# Substitutions in a minibinder against Rpo5

The target is DNA-directed RNA polymerase subunit Rpo5.

Target sequence: MKFKLQDHMLVPKHEVLSKEEAEELLKILGIGKEQLPKIKADDPIAKEIGAKPGDIVKITRKSLTAGESVFYRLVV

Starting binder sequence: GFFEDVMRNLRRMLRRTRGFMNEAQLTYARLVMQAGRKGNREAMRRFGLQFFLSMLDIEELSEEDRARVLAMLKKIEAEQ

Computed backbone of the complex, before any changes:
Amino acid sequence: MKFKLQDHMLVPKHEVLSKEEAEELLKILGIGKEQLPKIKADDPIAKEIGAKPGDIVKITRKSLTAGESVFYRLVV
Amino acid sequence: GFFEDVMRNLRRMLRRTRGFMNEAQLTYARLVMQAGRKGNREAMRRFGLQFFLSMLDIEELSEEDRARVLAMLKKIEAEQ
């Protein structure tokens, strides 16, 4: 309980984007999905969230400056 | 301006810490440079944030470089 709450605050949130969200993201950023950094499908976090090869994972990390930072990785 | 600030600090970090960077960090650096070429402000903001935040994972980072990374992160977050 005590350190698990802290772990939740320090662990980045990982979520799989919908097909529509992924397409919109790639259009806004002007990139192909293969240009993204990769995470392997057998990564423990990818398994936990049910991510499959070809999915884009959105990673939300609490910023050291008080905001939130969002990362994207392609599952391979 | 914003693009110039990000590019200047990107080049500095590449010069000082490239030997400690992993492939994801180098990929973010390449995406920042591409965003600069295309004038894509949203891509610059998002990939710049990813790049500089990932620099804090480098234990070999000097106190000066760490402070510079934190300052750059504040500037990027203030853009949106």

All structures and changes in binding described here are computed predictions, not experimental observations.

Round 1. L53E, in helix 3 of the starting binder, greatly increases predicted affinity. The starting design cannot be placed reliably on the target, whereas Glu53 hydrogen-bonds to target Ser63 and lies against Ser63, Ser69 and Phe71. A carboxylate probably suits these serine hydroxyls better than leucine does. This variant becomes the reference, the design on which substitutions are made and against which they are judged.

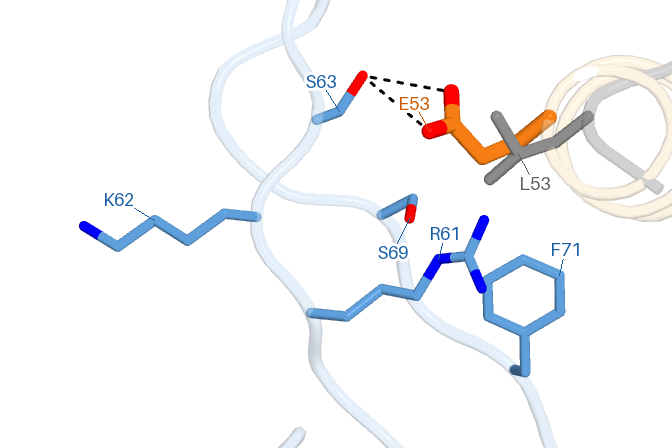
L53E, with the old side chain in gray, the new one in orange, and target Arg61, Lys62, Ser63, Ser69 and Phe71 in blue. The close-ups each come from a single predicted structure, whose polar contacts are dashed; only those that persist from model to model count as bonds in the text.

Round 2. F47W, also in helix 3, is strongly disfavored by the calculation. Phe47 rests against the target's hydrophobic Leu29 and Ile31, but with tryptophan the model finds no dependable binding arrangement. The larger ring may not fit, and the reference keeps phenylalanine.

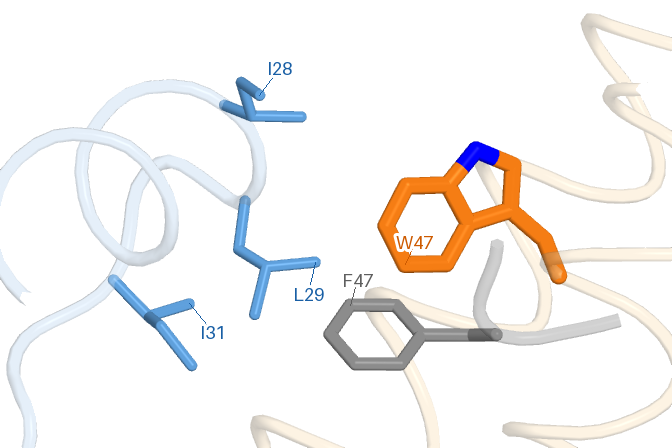
F47W beside target Ile28, Leu29 and Ile31.

Round 3. With D57E in helix 3, predicted affinity decreases. Both aspartate and glutamate form a salt bridge with target Arg61, so the contacts alone do not explain the loss. The extra methylene may make that pairing less comfortable. Asp57 stays.

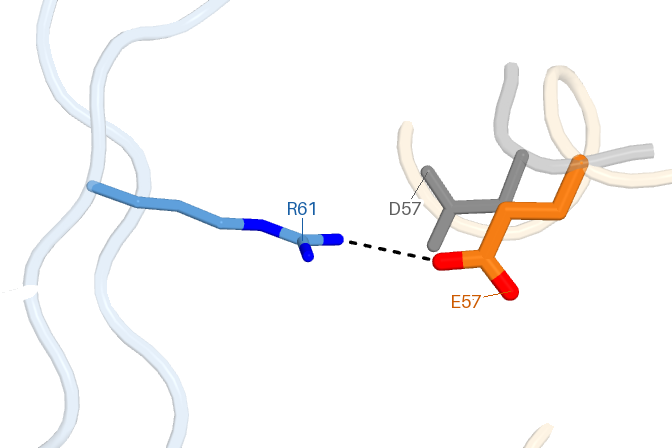
D57E with target Arg61.

Round 4. E53D is disfavored by the calculation. The shorter acid still touches target Ser69 and Phe71, but trades its Ser63 contacts for a hydrogen bond to Ser69, plus a salt bridge and a backbone hydrogen bond with Arg61. Elsewhere, binder Gln50 gains a hydrogen bond to the backbone of target Val70, and binder Leu56 meets target Leu64. Reaching Ser63 may matter more than these additions, and Glu53 is retained.

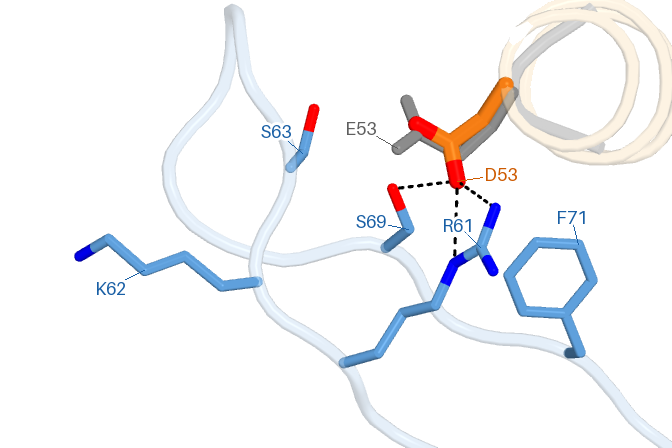
E53D among target Arg61, Lys62, Ser63, Ser69 and Phe71.

Round 5. E63F, in the binder's helix 4, leaves predicted affinity about the same. Neither side chain engages the target consistently, which probably explains why so large a chemical change matters so little. The reference stands.

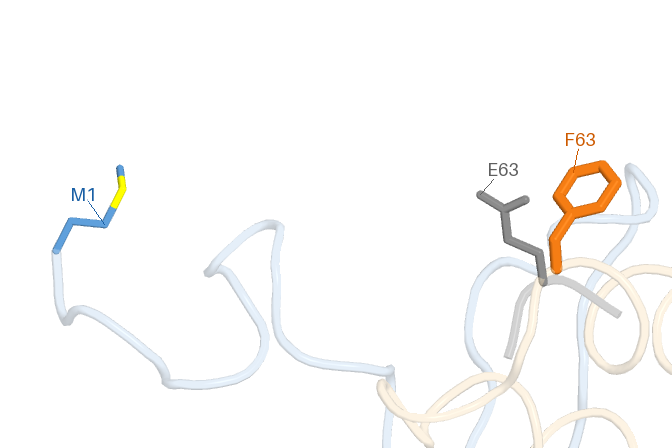
E63F with target Met1.

Round 6. E77S, further along helix 4, is neither favored nor disfavored. Glu77 sits against target Ala66, which the shorter serine only grazes. That contact appears to contribute little in this reference, and the substitution is set aside.

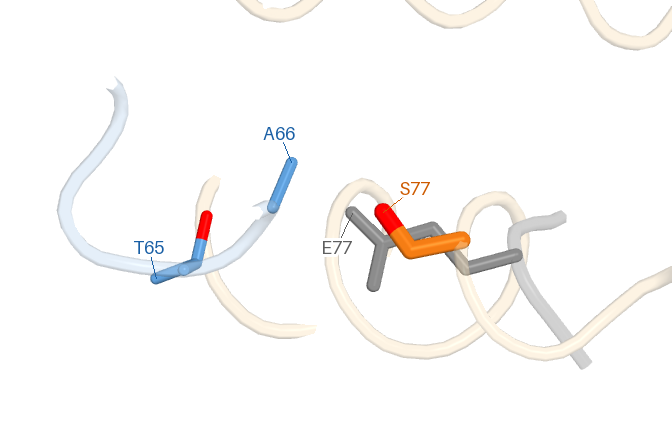
E77S near target Thr65 and Ala66.

Round 7. Predicted affinity decreases sharply with E53Y. Tyrosine still lies against target Ser63, Ser69 and Phe71, but the hydrogen bond to Ser63 disappears, as does the contact between binder Glu77 and target Ala66. Covering this patch seems a poor replacement for bonding to it, so Glu53 remains.

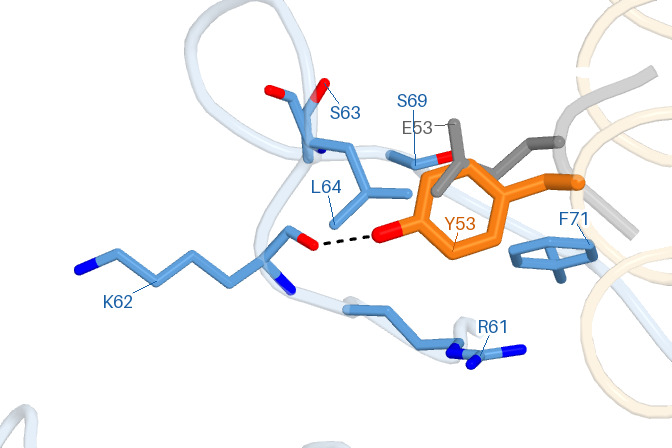
E53Y with target Arg61, Ser63, Ser69, Phe71 and their neighbors.

Round 8. The calculation strongly disfavors D57I. The salt bridge from Asp57 to target Arg61 is lost, and isoleucine makes no lasting contact in its place. Together with round 3, this suggests that the negative charge matters most and side-chain length refines the fit. The reference keeps Asp57.

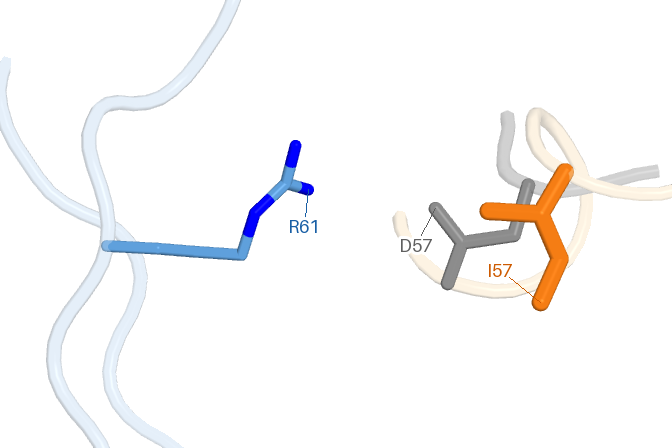
D57I with target Arg61.

Round 9. R66I, in the binder's helix 4, has little effect on predicted affinity. Arginine only brushes target Leu64 and isoleucine has no regular partner, so there is apparently little to lose. The substitution is not kept.

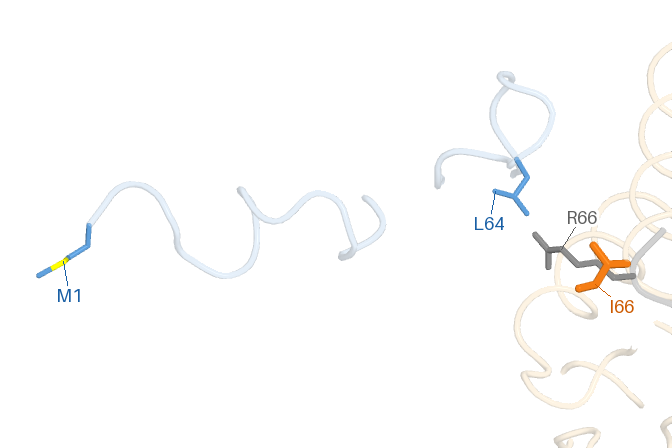
R66I with target Met1 and Leu64.

Round 10. R46I, in helix 3, decreases predicted affinity. Both side chains lean on target Leu29, leaving no obvious explanation in the contacts. One possibility is that isoleucine, which branches close to the backbone, suits this helix less well. Arg46 stays.

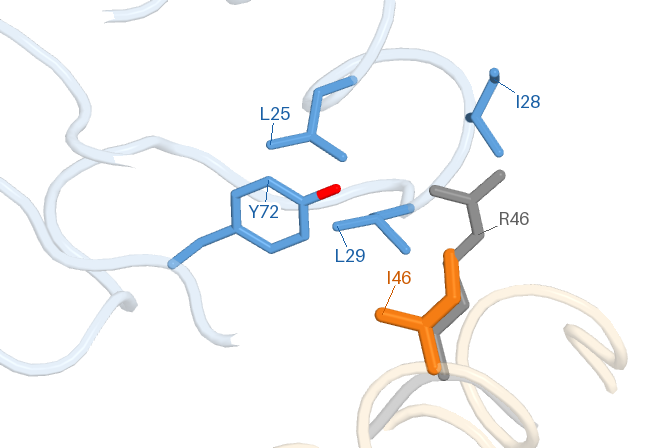
R46I near target Leu25, Ile28, Leu29 and Tyr72.

Round 11. F47Y is heavily disfavored by the calculation. Where Phe47 meets target Leu29 and Ile31, the tyrosine variant cannot be positioned with any certainty. Its hydroxyl adds length and polarity at a greasy site, and crowding would account for both this result and the one for tryptophan. The reference is unchanged.

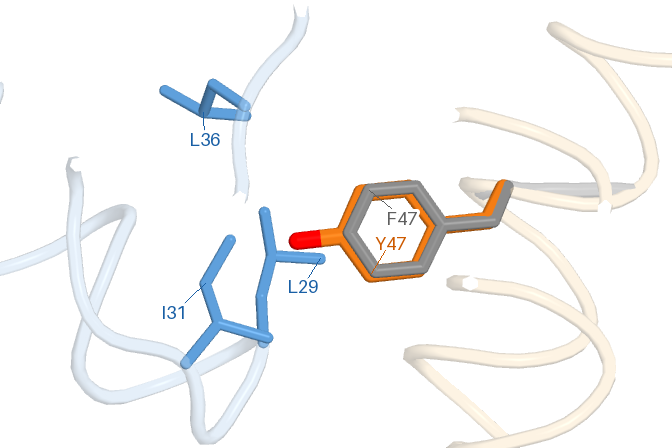
F47Y laid onto the earlier design's pose, with target Leu29, Ile31 and Leu36.

Round 12. With L49H in helix 3, predicted affinity increases. Leu49 has no consistent partner, while histidine lightly touches target Ser63, Thr65, Ala66 and Ser69, and binder Gln50 gains a hydrogen bond to the backbone of target Val70. A polar ring plausibly suits this hydroxyl-rich surface, although the benefit may be partly indirect. His49 joins Glu53 in the new reference.

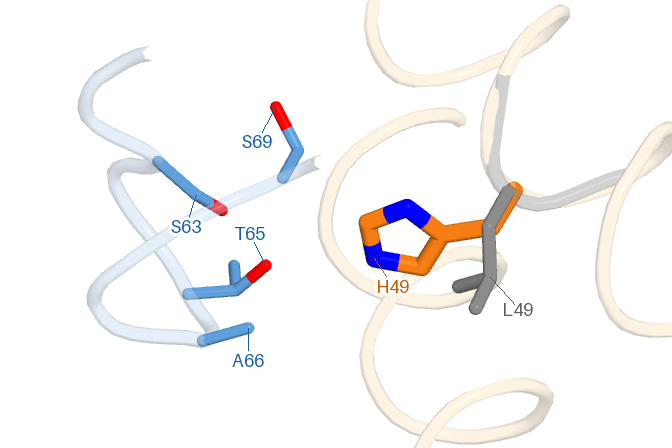
L49H beside target Ser63, Thr65, Ala66 and Ser69.

Round 13. The calculation is indifferent to T27A, in helix 2. Alanine preserves threonine's contact with target Pro37, and binder Leu31 now reaches target Gln35. A methyl group seems sufficient against the proline, but with no clear gain Thr27 is retained.

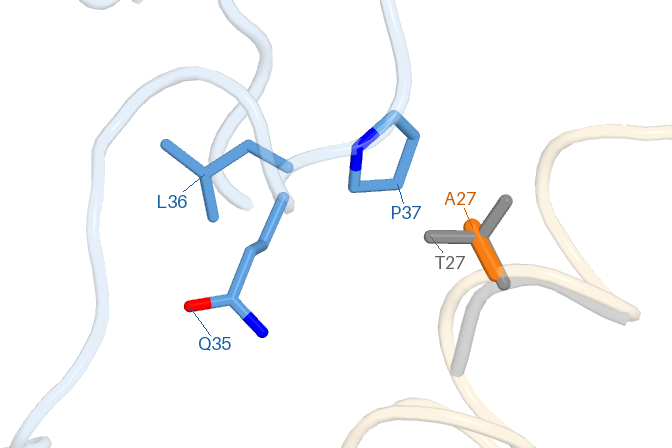
T27A near target Gln35, Leu36 and Pro37.

Round 14. E77H decreases predicted affinity. In the current reference, Glu77 hydrogen-bonds to target Thr65 and touches both Thr65 and Ala66, whereas histidine keeps only Ala66. Binder Lys74 also loses Thr65, although binder His49 settles against target Ser69 and hydrogen-bonds to it. The loosened hold on Thr65 may be the cost, which would fit the neutral result for serine in round 6, when Glu77 lacked that bond. Glu77 stays.

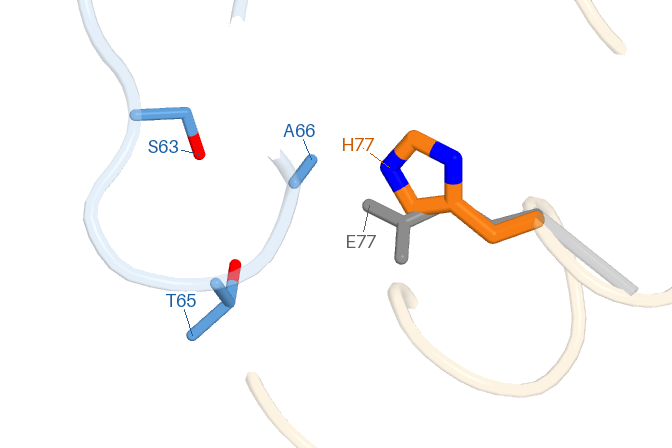
E77H with target Ser63, Thr65 and Ala66.

Round 15. Predicted affinity holds about steady with K38H, in helix 2. Lys38 donates a hydrogen bond to the backbone of target Gly30, which histidine merely skims. The bond seems to be worth little, perhaps because water competes for it. The reference stands.

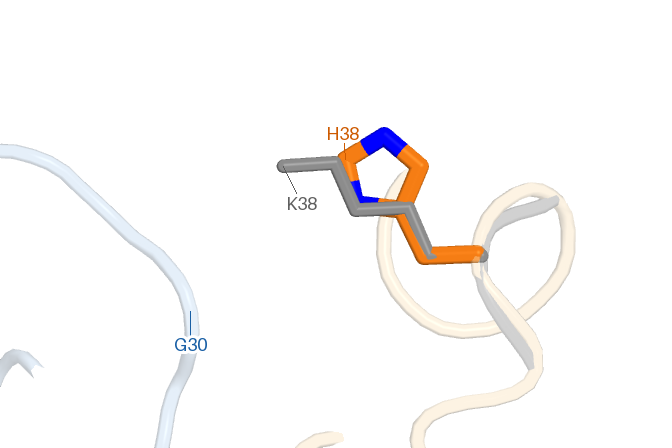
K38H with target Gly30.

Round 16. K38F makes no appreciable difference in the calculation. Phenylalanine gives up the bond to target Gly30 and finds no stable replacement, further evidence that this contact is dispensable. Lys38 remains.

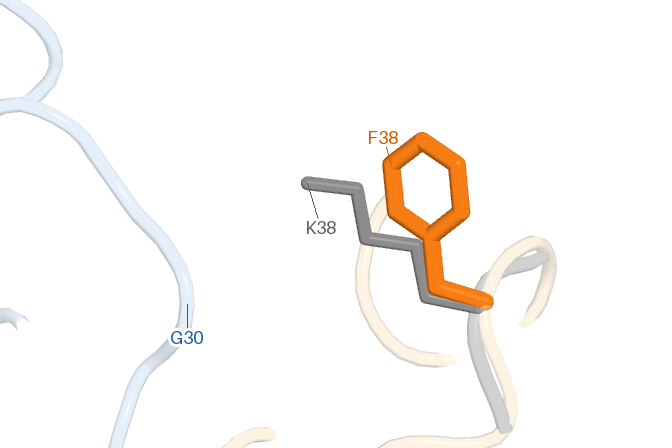
K38F with target Gly30.

Round 17. F47V is favored by the calculation. Valine keeps the contact with target Leu29 but no longer reaches target Ile31, which binder Leu31 now covers. Binder Arg46 gains contact with target Ile28, while binder Asn40 loses its hydrogen bond to the backbone of target Leu29. Since both larger rings fare badly, a compact hydrophobic residue may let the neighboring side chains settle closer to the target. Val47 enters the reference.

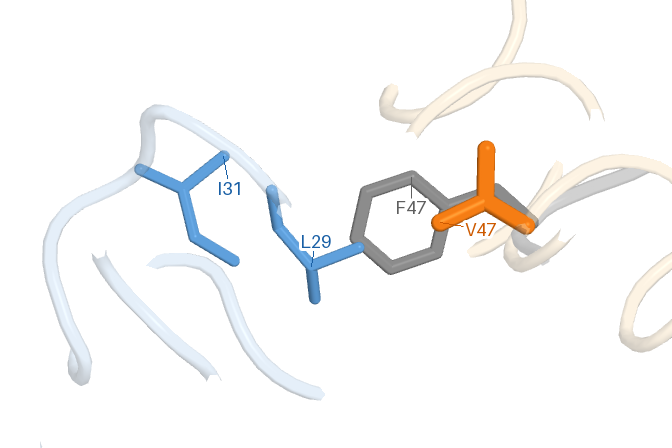
F47V beside target Leu29 and Ile31.

Round 18. K38R leaves predicted affinity essentially unchanged. Arginine preserves both lysine's positive charge and its hydrogen bond to the backbone of target Gly30, and it is not adopted.

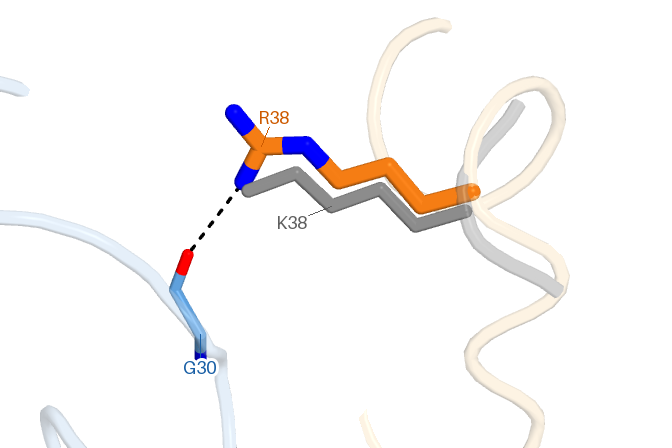
K38R with target Gly30.

The best design overall is the reference from round 17, which carries F47V, L49H and L53E. Its predicted affinity is far higher than that of the starting binder, and its interface is modelled with confidence.

Final binder sequence: GFFEDVMRNLRRMLRRTRGFMNEAQLTYARLVMQAGRKGNREAMRRVGHQFFESMLDIEELSEEDRARVLAMLKKIEAEQ

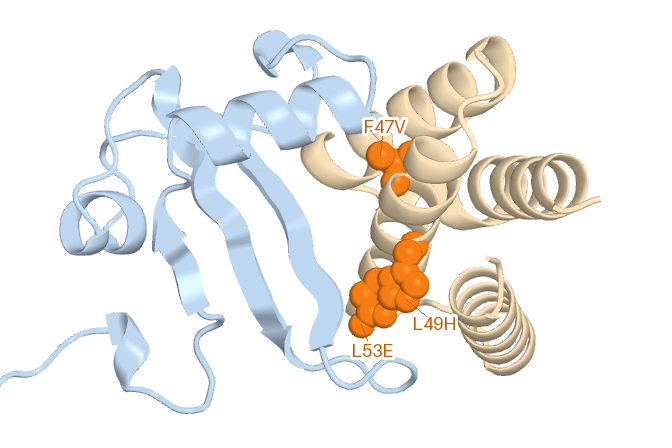
The final complex, with the target in pale blue, the binder in pale orange, and the side chains that differ from the start as orange spheres.

Against Rpo5, the predictions favor a binder whose helix 3 matches two kinds of surface. Facing the target's strands and the adjoining loop, they favor polar side chains of particular lengths: glutamate at binder position 53 to reach Ser63 while lying against Ser69 and Phe71, and aspartate at 57 to pair with Arg61. Histidine is preferred to leucine at 49, though it is not among the firm contacts of the final model, and binder Gln50 bonds to the backbone of target Val70. Facing the target's hydrophobic Ile28 and Leu29, the preferred residues are a compact valine at 47 and arginine rather than isoleucine at 46.

The flanking helices extend the interface. In helix 4, glutamate at 77 is favored over histidine when it bonds to target Thr65, and binder Leu70, Leu73 and Lys74 line the same target loop. In helix 2, binder Tyr28 meets target Pro37 and Phe71, and binder Leu31 meets target Ile31 and Gln35. These five supporting residues are not varied here, so their importance is untested. Binder positions 27, 38, 63 and 66 tolerate the substitutions tried.

The predictions argue against rings larger than phenylalanine at 47, against shortening the acid at 53 or replacing it with tyrosine, and against lengthening the acid at 57 or, above all, exchanging it for a hydrophobic residue such as isoleucine.